# Editing a nanobody against a glyoxalase/bleomycin resistance protein/dioxygenase

The surface covered by the binder was a patch of loops, helices and strands on a glyoxalase/bleomycin resistance protein/dioxygenase, where acidic and basic side chains lay beside hydrophobic ones. The binder was a nanobody of 124 residues.

Target sequence: MNPLHHHDKLQTDIYESLHVIRMPPFHLAFPVHDLEAARRFYSDLLGCPTGRESDQWIDFNLYGHQIVAHVAPRSEKSSTHHVDGEDVPVPHFGLILEWGDWEKLARKLEDAECRFLIKPGIRFKGQAGEQATMFVSDPSGNALEFKAFRSSEDIFAREKP

Starting nanobody: EVQLVESGGGVVQPGGSLRLSCAASGFTIGSNDMYWYRQAAGIERELIASIYSSGNTFYVDSVKGRFTISRDNSENTMYLQMNSLRAEDTGLYYCTALVLTSPNPYRGDYEQYWGQGTLVTVSS

A model of the two together, with the target as the first chain:
Amino acid sequence: MNPLHHHDKLQTDIYESLHVIRMPPFHLAFPVHDLEAARRFYSDLLGCPTGRESDQWIDFNLYGHQIVAHVAPRSEKSSTHHVDGEDVPVPHFGLILEWGDWEKLARKLEDAECRFLIKPGIRFKGQAGEQATMFVSDPSGNALEFKAFRSSEDIFAREKP
Amino acid sequence: EVQLVESGGGVVQPGGSLRLSCAASGFTIGSNDMYWYRQAAGIERELIASIYSSGNTFYVDSVKGRFTISRDNSENTMYLQMNSLRAEDTGLYYCTALVLTSPNPYRGDYEQYWGQGTLVTVSS
């Protein structure tokens, strides 16, 4: 019997198995004014283990993704763009987390008195597309966004709330 | 009050050397990022060298190998040793500091302070 489907139910067979989708790690390099300041923020505060290091860069493991801090002069700052009633830093990077992990991280960053570019908050509460978001600045002015959705289906939804 | 005072500028022939000083008061230079900029007539200030709180340094390509930035924490003074000077090095040289305004290591809050500049003229 092929278990793929029967009437209105799930089915399986020996040829059909659930495939674990393996996502390739994302890679990003970003400028920091000081590698030790970056280590305190990304490793000590955010909990990112380090990888390889040199005098000019450090690899950080951000939830399985490789982000690399490179020493650069402090002359560059993020700009903002007005989007959906907010001034959003561009560029920014970060993760979409499980809702509970987002809440734990938000408390940790608030307790550490980090510089928020946009404070932790809930958008579209009670609606489809309800999301938590926050923007935090690292010591060199890089903008990080951490988001969460109530359902993973909302991550790539085409409808705007 | 934070102040930065440059000195050591002057007139020098091509191929010559000068050492610029930047005396700082109102903050500790060893804990902050410090920079040298220069400005030729009619041109925007350009970064030429940096020394970070970590002690790491950075130089733009046009001065790399000829200029050396350093500091003496006991004198609270930053230096720029300029060797093999060229006519195009002529300009007003400024030191600047990014002084942290918060003890919180995660915030990176700072104010930027500039000196008045010291003139370097490279001519025959």
């Amino acid at each position: 019997m092929n278990p793929l489907h029967h009437h209105d139910k799930l089915q399986t067979d020996i040829y059909e198995s659930l495939h674990v989708i393996r996502m390739p790690p994302f890679h990003l390099a970003f400028p920091v004014h000081d590698l030790e300041a970056a280590r305190r923020f990304y490793s000590d505060l955010l909990g990112c283990p380090t990888g390889r290091e040199s005098d000019q860069w450090i690899d950080f493991n951000l939830y399985g993704h490789q982000i690399v801090a490179h020493v650069a002069p402090r002359s560059e700052k993020s700009s903002t763009h007005h989007v959906d009633g907010e001034d959003v830093p561009v560029p920014h990077f970060g993760l979409i987390l499980e809702w509970g992990d987002w809440e734990k991280l938000a408390r940790k960053l608030e307790d550490a008195e980090c510089r928020f570019l946009i404070k932790p908050g809930i958008r579209f509460k009670g609606q489809a597309g309800e999301q938590a978001t926050m923007f935090v600045s690292d010591p060199s002015g890089n903008a990080l966004e951490f988001k969460a959705f109530r359902s993973s289906e909302d991550i790539f939804a085409r409808e705007k709330p | 009050e934070v102040q930065l005072v440059e000195s050591g500028g002057g007139v020098v022939q091509p191929g010559g050397s000068l050492r610029l000083s930047c005396a700082a008061s109102g903050f500790t230079i060893g804990s902050n990022d410090m920079y040298w900029y220069r400005q030729a007539a009619g041109i925007e200030r350009e970064l030429i060298a940096s020394i970070y709180s970590s002690g790491n340094t950075f130089y733009v390509d046009s001065v790399k190998g000829r200029f050396t930035i350093s500091r003496d924490n006991s004198e609270n003074t930053m230096y720029l040793q300029m060797n093999s000077l060229r006519a195009e090095d002529t300009g007003l040289y400024y030191c600047t500091a990014l002084v942290l305004t918060s003890p919180n290591p995660y915030r990176g809050d700072y104010e930027q302070y500039w000196g008045q500049g010291t003139l370097v003229t490279v001519s025959s």

Residues are numbered sequentially along each chain, without an antibody numbering scheme. Each candidate was made from the best design so far, called the template, and compared with it. All structures were predicted, and every change in binding was computed from them rather than measured.

## Gly108 to Glu

Changing Gly108 to Glu in CDR3 made the modelled interface deteriorate. The glycine had only grazed target Arg74 and Pro139. The candidate could not be placed reliably, so its contacts offered no explanation.

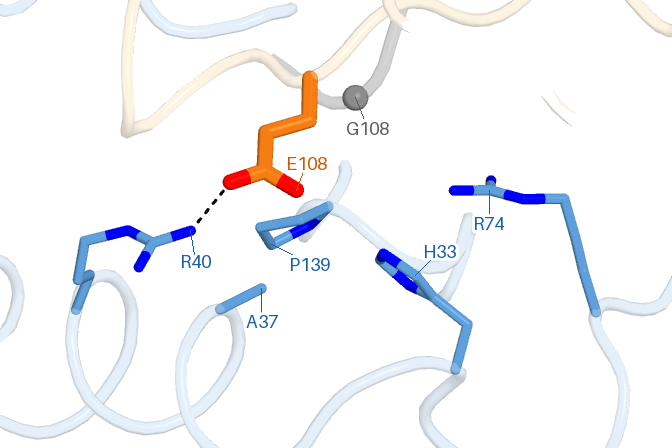
Gly108 to Glu, with the old residue gray, the new one orange and target residues, including Arg74 and Pro139, blue. Here and below, any dashes link polar atoms that lie close in one sampled model; the text goes by what most predictions agree on, which may be fewer bonds.

## Asp33 to Glu and Ser54 to Arg

With Asp33 to Glu in CDR1 and Ser54 to Arg in CDR2, the modelled interface improved greatly. The old residues had scarcely reached target His33 and Asp34, respectively. The longer Glu33 rested against His33, while Arg54 lay against target Leu35 and Glu36 and formed salt bridges with Glu36 and Glu53. These attractions plausibly outweighed repulsion from nearby target Arg39. Both edits entered the template.

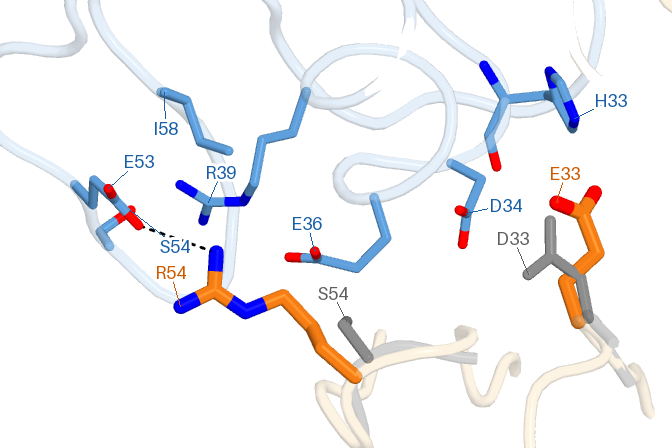
Ser54 to Arg and Asp33 to Glu near target His33, Glu36 and Glu53, with the old binder laid onto the new pose.

## Ser53 to Tyr

The modelled interface deteriorated after the CDR2 edit Ser53 to Tyr. Serine had hydrogen-bonded to target Asp34 through both backbone and side chain. Tyrosine leaned on target Glu36 instead, and binder Tyr52 lost its packing against target His33, suggesting that the ring was too bulky here.

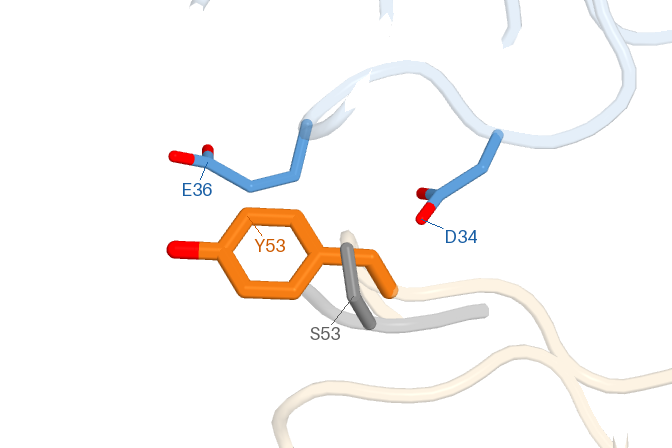
Ser53 to Tyr beside target Asp34 and Glu36.

## Tyr106 to Ser

Editing Tyr106 to Ser in CDR3 caused a severe deterioration of the modelled interface. The ring had nestled against target Arg40, Phe41, Leu45 and Ala112, and no dependable pose emerged for this candidate. Serine was probably too small and polar for this largely hydrophobic patch.

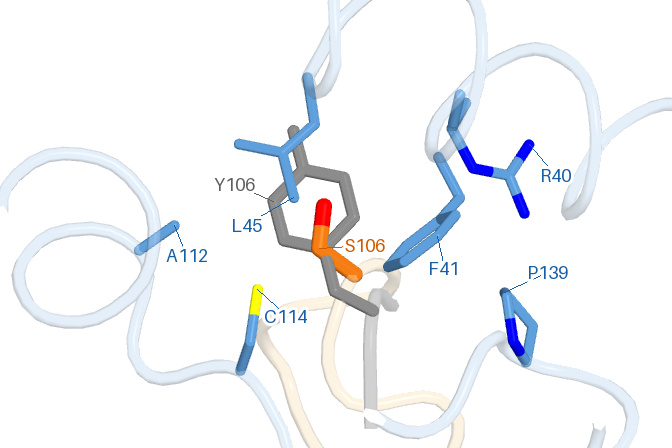
Tyr106 to Ser among target Arg40, Phe41, Leu45 and Ala112.

## Arg54 to Tyr and Asp109 to Leu

When Arg54 to Tyr was paired with Asp109 to Leu in CDR3, the modelled interface deteriorated sharply. The edits removed the charges that had paired Arg54 with target Glu36 and Glu53, and Asp109 with target Arg115. The new pose was uncertain, and either loss could have been responsible.

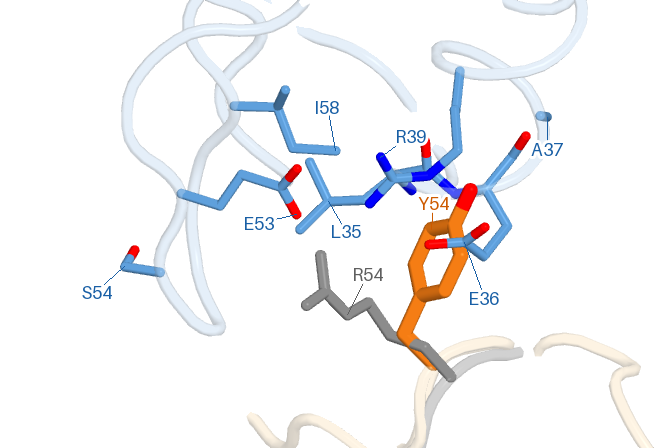
Arg54 to Tyr near target Leu35, Glu36 and Glu53, with the candidate laid onto the template's pose.

## Leu98 to Tyr

Leu98 to Tyr, in CDR3, improved the modelled interface and was carried forward. Both side chains packed against target Arg74, but Arg74 now also gained packing and a salt bridge with binder Glu33, and its backbone hydrogen-bonded to binder Tyr35. This fuller engagement apparently outweighed contacts lost by binder Arg54, Asn56 and Tyr110.

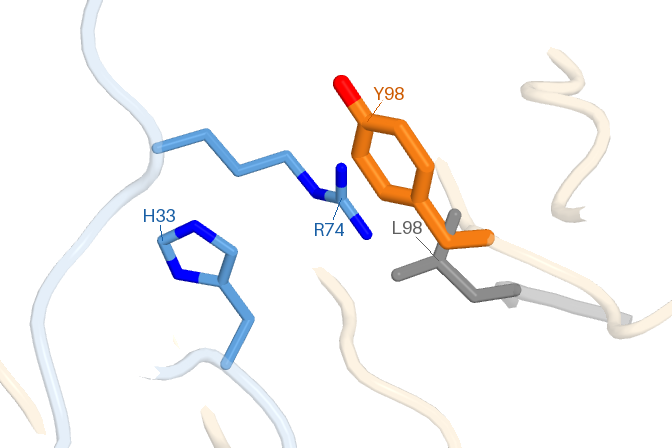
Leu98 to Tyr beside target His33 and Arg74.

## Asn56 to Ile

The CDR2 edit Asn56 to Ile left the modelled interface essentially unchanged and was not kept. Either residue sat against target Asp55 and Gln56. Binder Ser53 lost its hydrogen bond to target Asp34, and binder Arg54 its salt bridge to target Glu53, without evident net cost.

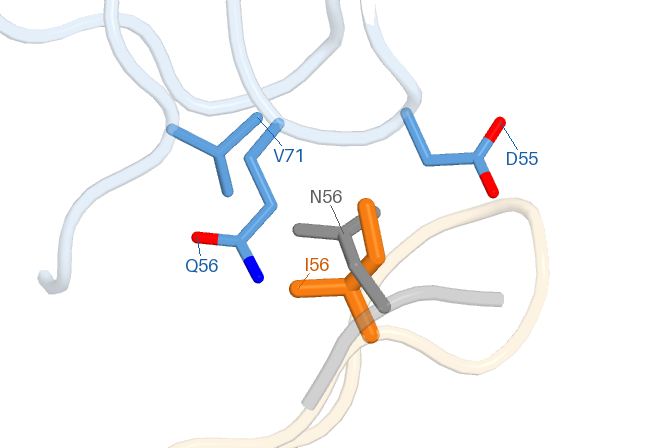
Asn56 to Ile near target Asp55, Gln56 and Val71.

## Tyr52 to Val and Tyr106 to Ile

The modelled interface held steady under Tyr52 to Val in CDR2 together with Tyr106 to Ile, so the template stayed. Valine largely gave up the tyrosine's contacts with target Val71 and Ala72, while isoleucine kept those with target Phe41 and Leu45. Among other shifts, binder Ser31 and Ser53 gained hydrogen bonds. A hydrophobic side chain thus seemed able to stand in at position 106, although the two edits may have offset each other.

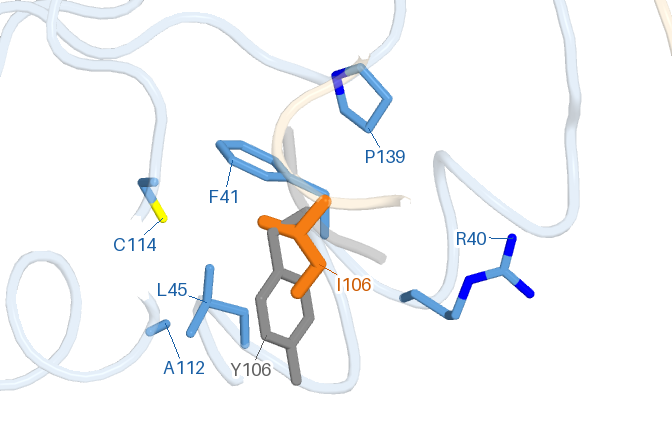
Tyr106 to Ile among target Arg40, Phe41, Leu45 and Ala112.

## Ser53 to Arg and Asp109 to Ile

Combining Ser53 to Arg with Asp109 to Ile made the modelled interface deteriorate greatly. Arginine replaced the hydrogen bond to target Asp34 with a salt bridge, but brought its positive charge close to target Arg40. Isoleucine forfeited the salt bridge to target Arg115 and found no lasting partner. Repulsion, the lost bridge or both may have been to blame.

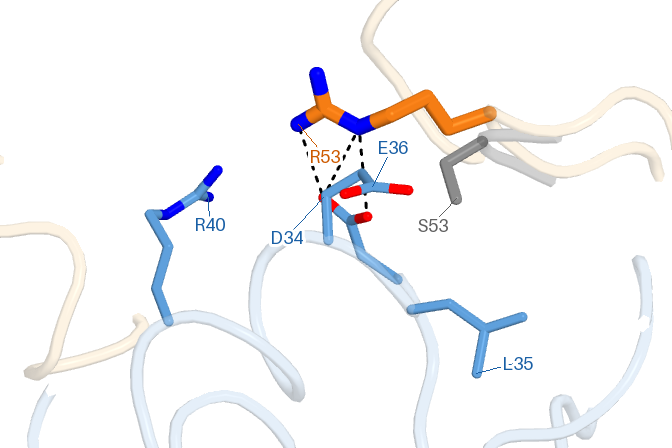
Ser53 to Arg near target Asp34, Glu36 and Arg40.

## Gly108 to Leu

In the candidate carrying Gly108 to Leu, the modelled interface deteriorated. Leucine pressed against target Pro139, which glycine had only brushed, but hydrogen bonds disappeared from binder Ser53 to target Asp34 and from binder Arg107 to the target Glu113 backbone. Since glutamate had also fared poorly, the loop may depend on glycine's small size or flexibility.

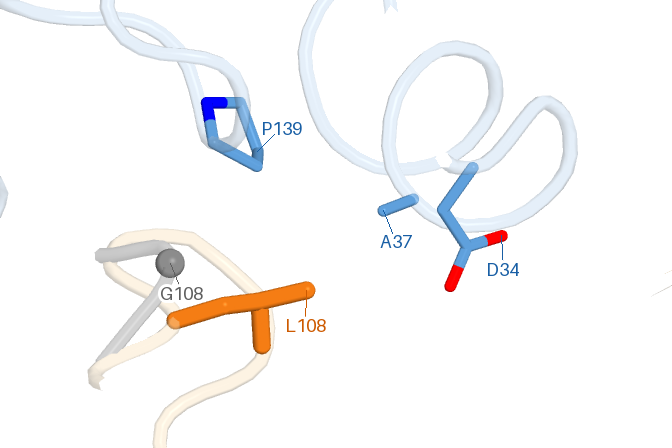
Gly108 to Leu near target Asp34, Ala37 and Pro139.

## Ile29 to Leu

Ile29 to Leu, in CDR1, made no appreciable difference to the modelled interface and was set aside. Neither of these similar side chains made sustained contact with the target.

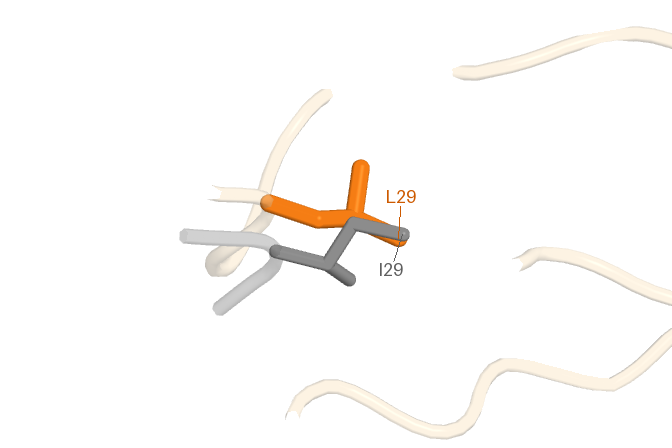
Ile29 to Leu, with no target residue close enough to be drawn.

## Tyr106 to Arg and Asp109 to Ser

A large deterioration of the modelled interface followed Tyr106 to Arg with Asp109 to Ser. One edit put a charge at the position that had faced target Phe41 and Leu45, and the other removed the acidic partner of target Arg115. Both were plausible liabilities, but the binder's placement was too uncertain to say more.

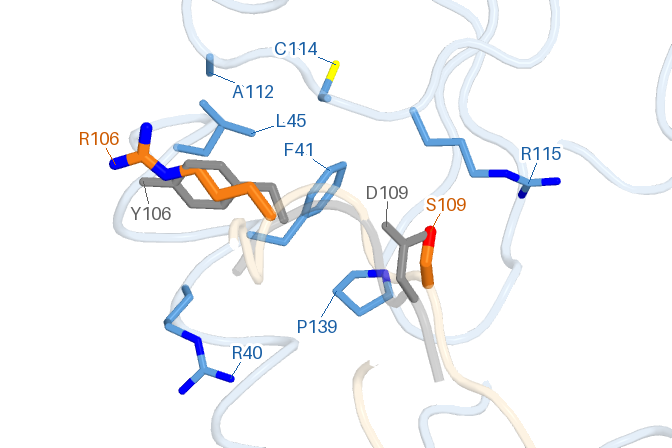
Tyr106 to Arg and Asp109 to Ser near target Phe41, Leu45 and Arg115.

## Tyr52 to Val and Tyr110 to Met

Pairing Tyr52 to Val with Tyr110 to Met in CDR3 improved the modelled interface, and this candidate became the template. Valine again surrendered close contact with target Val71 and Ala72, while position 110 only skimmed the target before and after. Binder Ser31 took over from Ser53 in hydrogen-bonding to target Asp34, and binder Ser53 and Asn56 gained bonds to the backbones of target His33 and Asp55, respectively. Much of this shift appeared in both Val52 candidates, suggesting that valine let CDR2 resettle, but neither edit was tested alone.

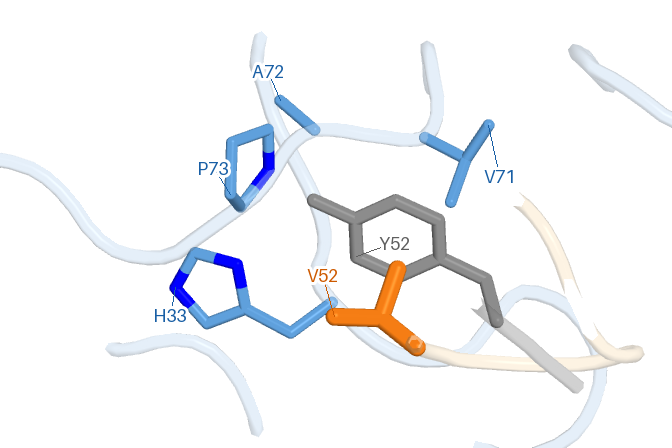
Tyr52 to Val near target His33, Val71, Ala72 and Pro73.

## Arg54 to Ser

On reverting Arg54 to Ser, the modelled interface deteriorated. Arginine had packed against target Leu35, formed a salt bridge with target Glu36 and hydrogen-bonded to the backbone of the target's own Ser54. Serine made only glancing contacts, and binder Ser31 and Ser53 lost hydrogen bonds. This single edit indicated that Arg54 contributed in its own right, perhaps partly by steadying its neighbours.

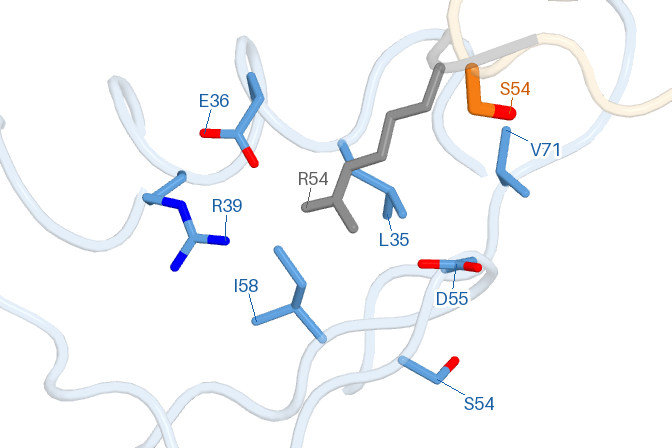
Arg54 to Ser near target Leu35, Glu36, Ser54 and Asp55.

## Pro105 to Leu

With Pro105 to Leu in CDR3, the modelled interface remained much the same, and the template was retained. Leucine lay against target Arg40, which proline had hardly reached, while binder Arg107 traded its hydrogen bond to the target Glu113 backbone for packing. These changes may have cancelled out.

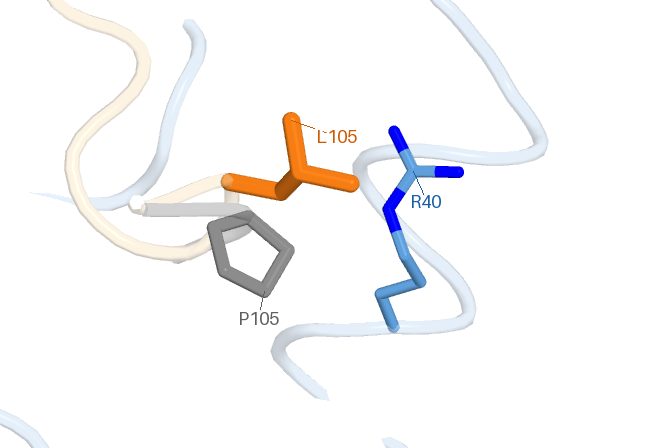
Pro105 to Leu beside target Arg40.

## The final design and what the target favored

The best design carried Asp33 to Glu, Tyr52 to Val, Ser54 to Arg, Leu98 to Tyr and Tyr110 to Met. Its modelled interface was predicted with confidence and had improved greatly over the start.

Final nanobody: EVQLVESGGGVVQPGGSLRLSCAASGFTIGSNEMYWYRQAAGIERELIASIVSRGNTFYVDSVKGRFTISRDNSENTMYLQMNSLRAEDTGLYYCTAYVLTSPNPYRGDMEQYWGQGTLVTVSS

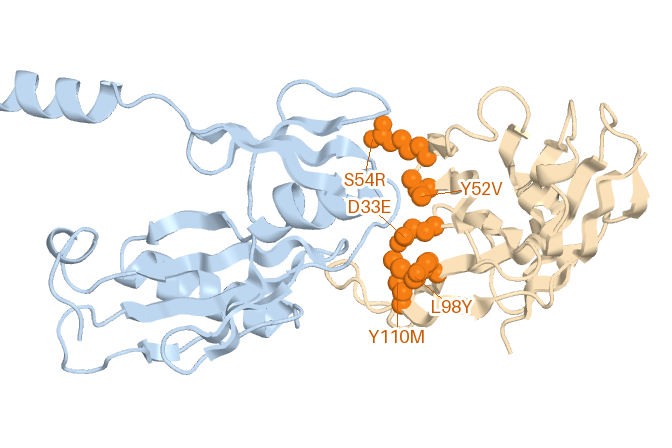
The final complex, with the target pale blue, the binder pale orange and side chains differing from the start as orange spheres.

In CDR2, the predictions favored arginine at binder position 54, facing target Leu35 and Glu36, beside a small hydrogen-bonding Ser53 that could approach the target backbone. Around target Arg74, they favored an aromatic Tyr98, accompanied by the binder's acidic Glu33 and hydrogen-bonding Tyr35. Binder Val52 and Met110 were favored as a pair.

In CDR3, the predictions called for a sizeable hydrophobic side chain at position 106 against target Phe41 and Leu45, while binder Asn104 and Arg107 held the target backbone from Ala112 to Cys114. They argued against bulk at binder positions 53 and 108, and against a small polar or charged residue at 106. They also favored keeping binder Asp109, though less certainly: every candidate lacking it deteriorated sharply, but each carried a second edit, and its salt bridge to target Arg115 was not among the final design's main contacts.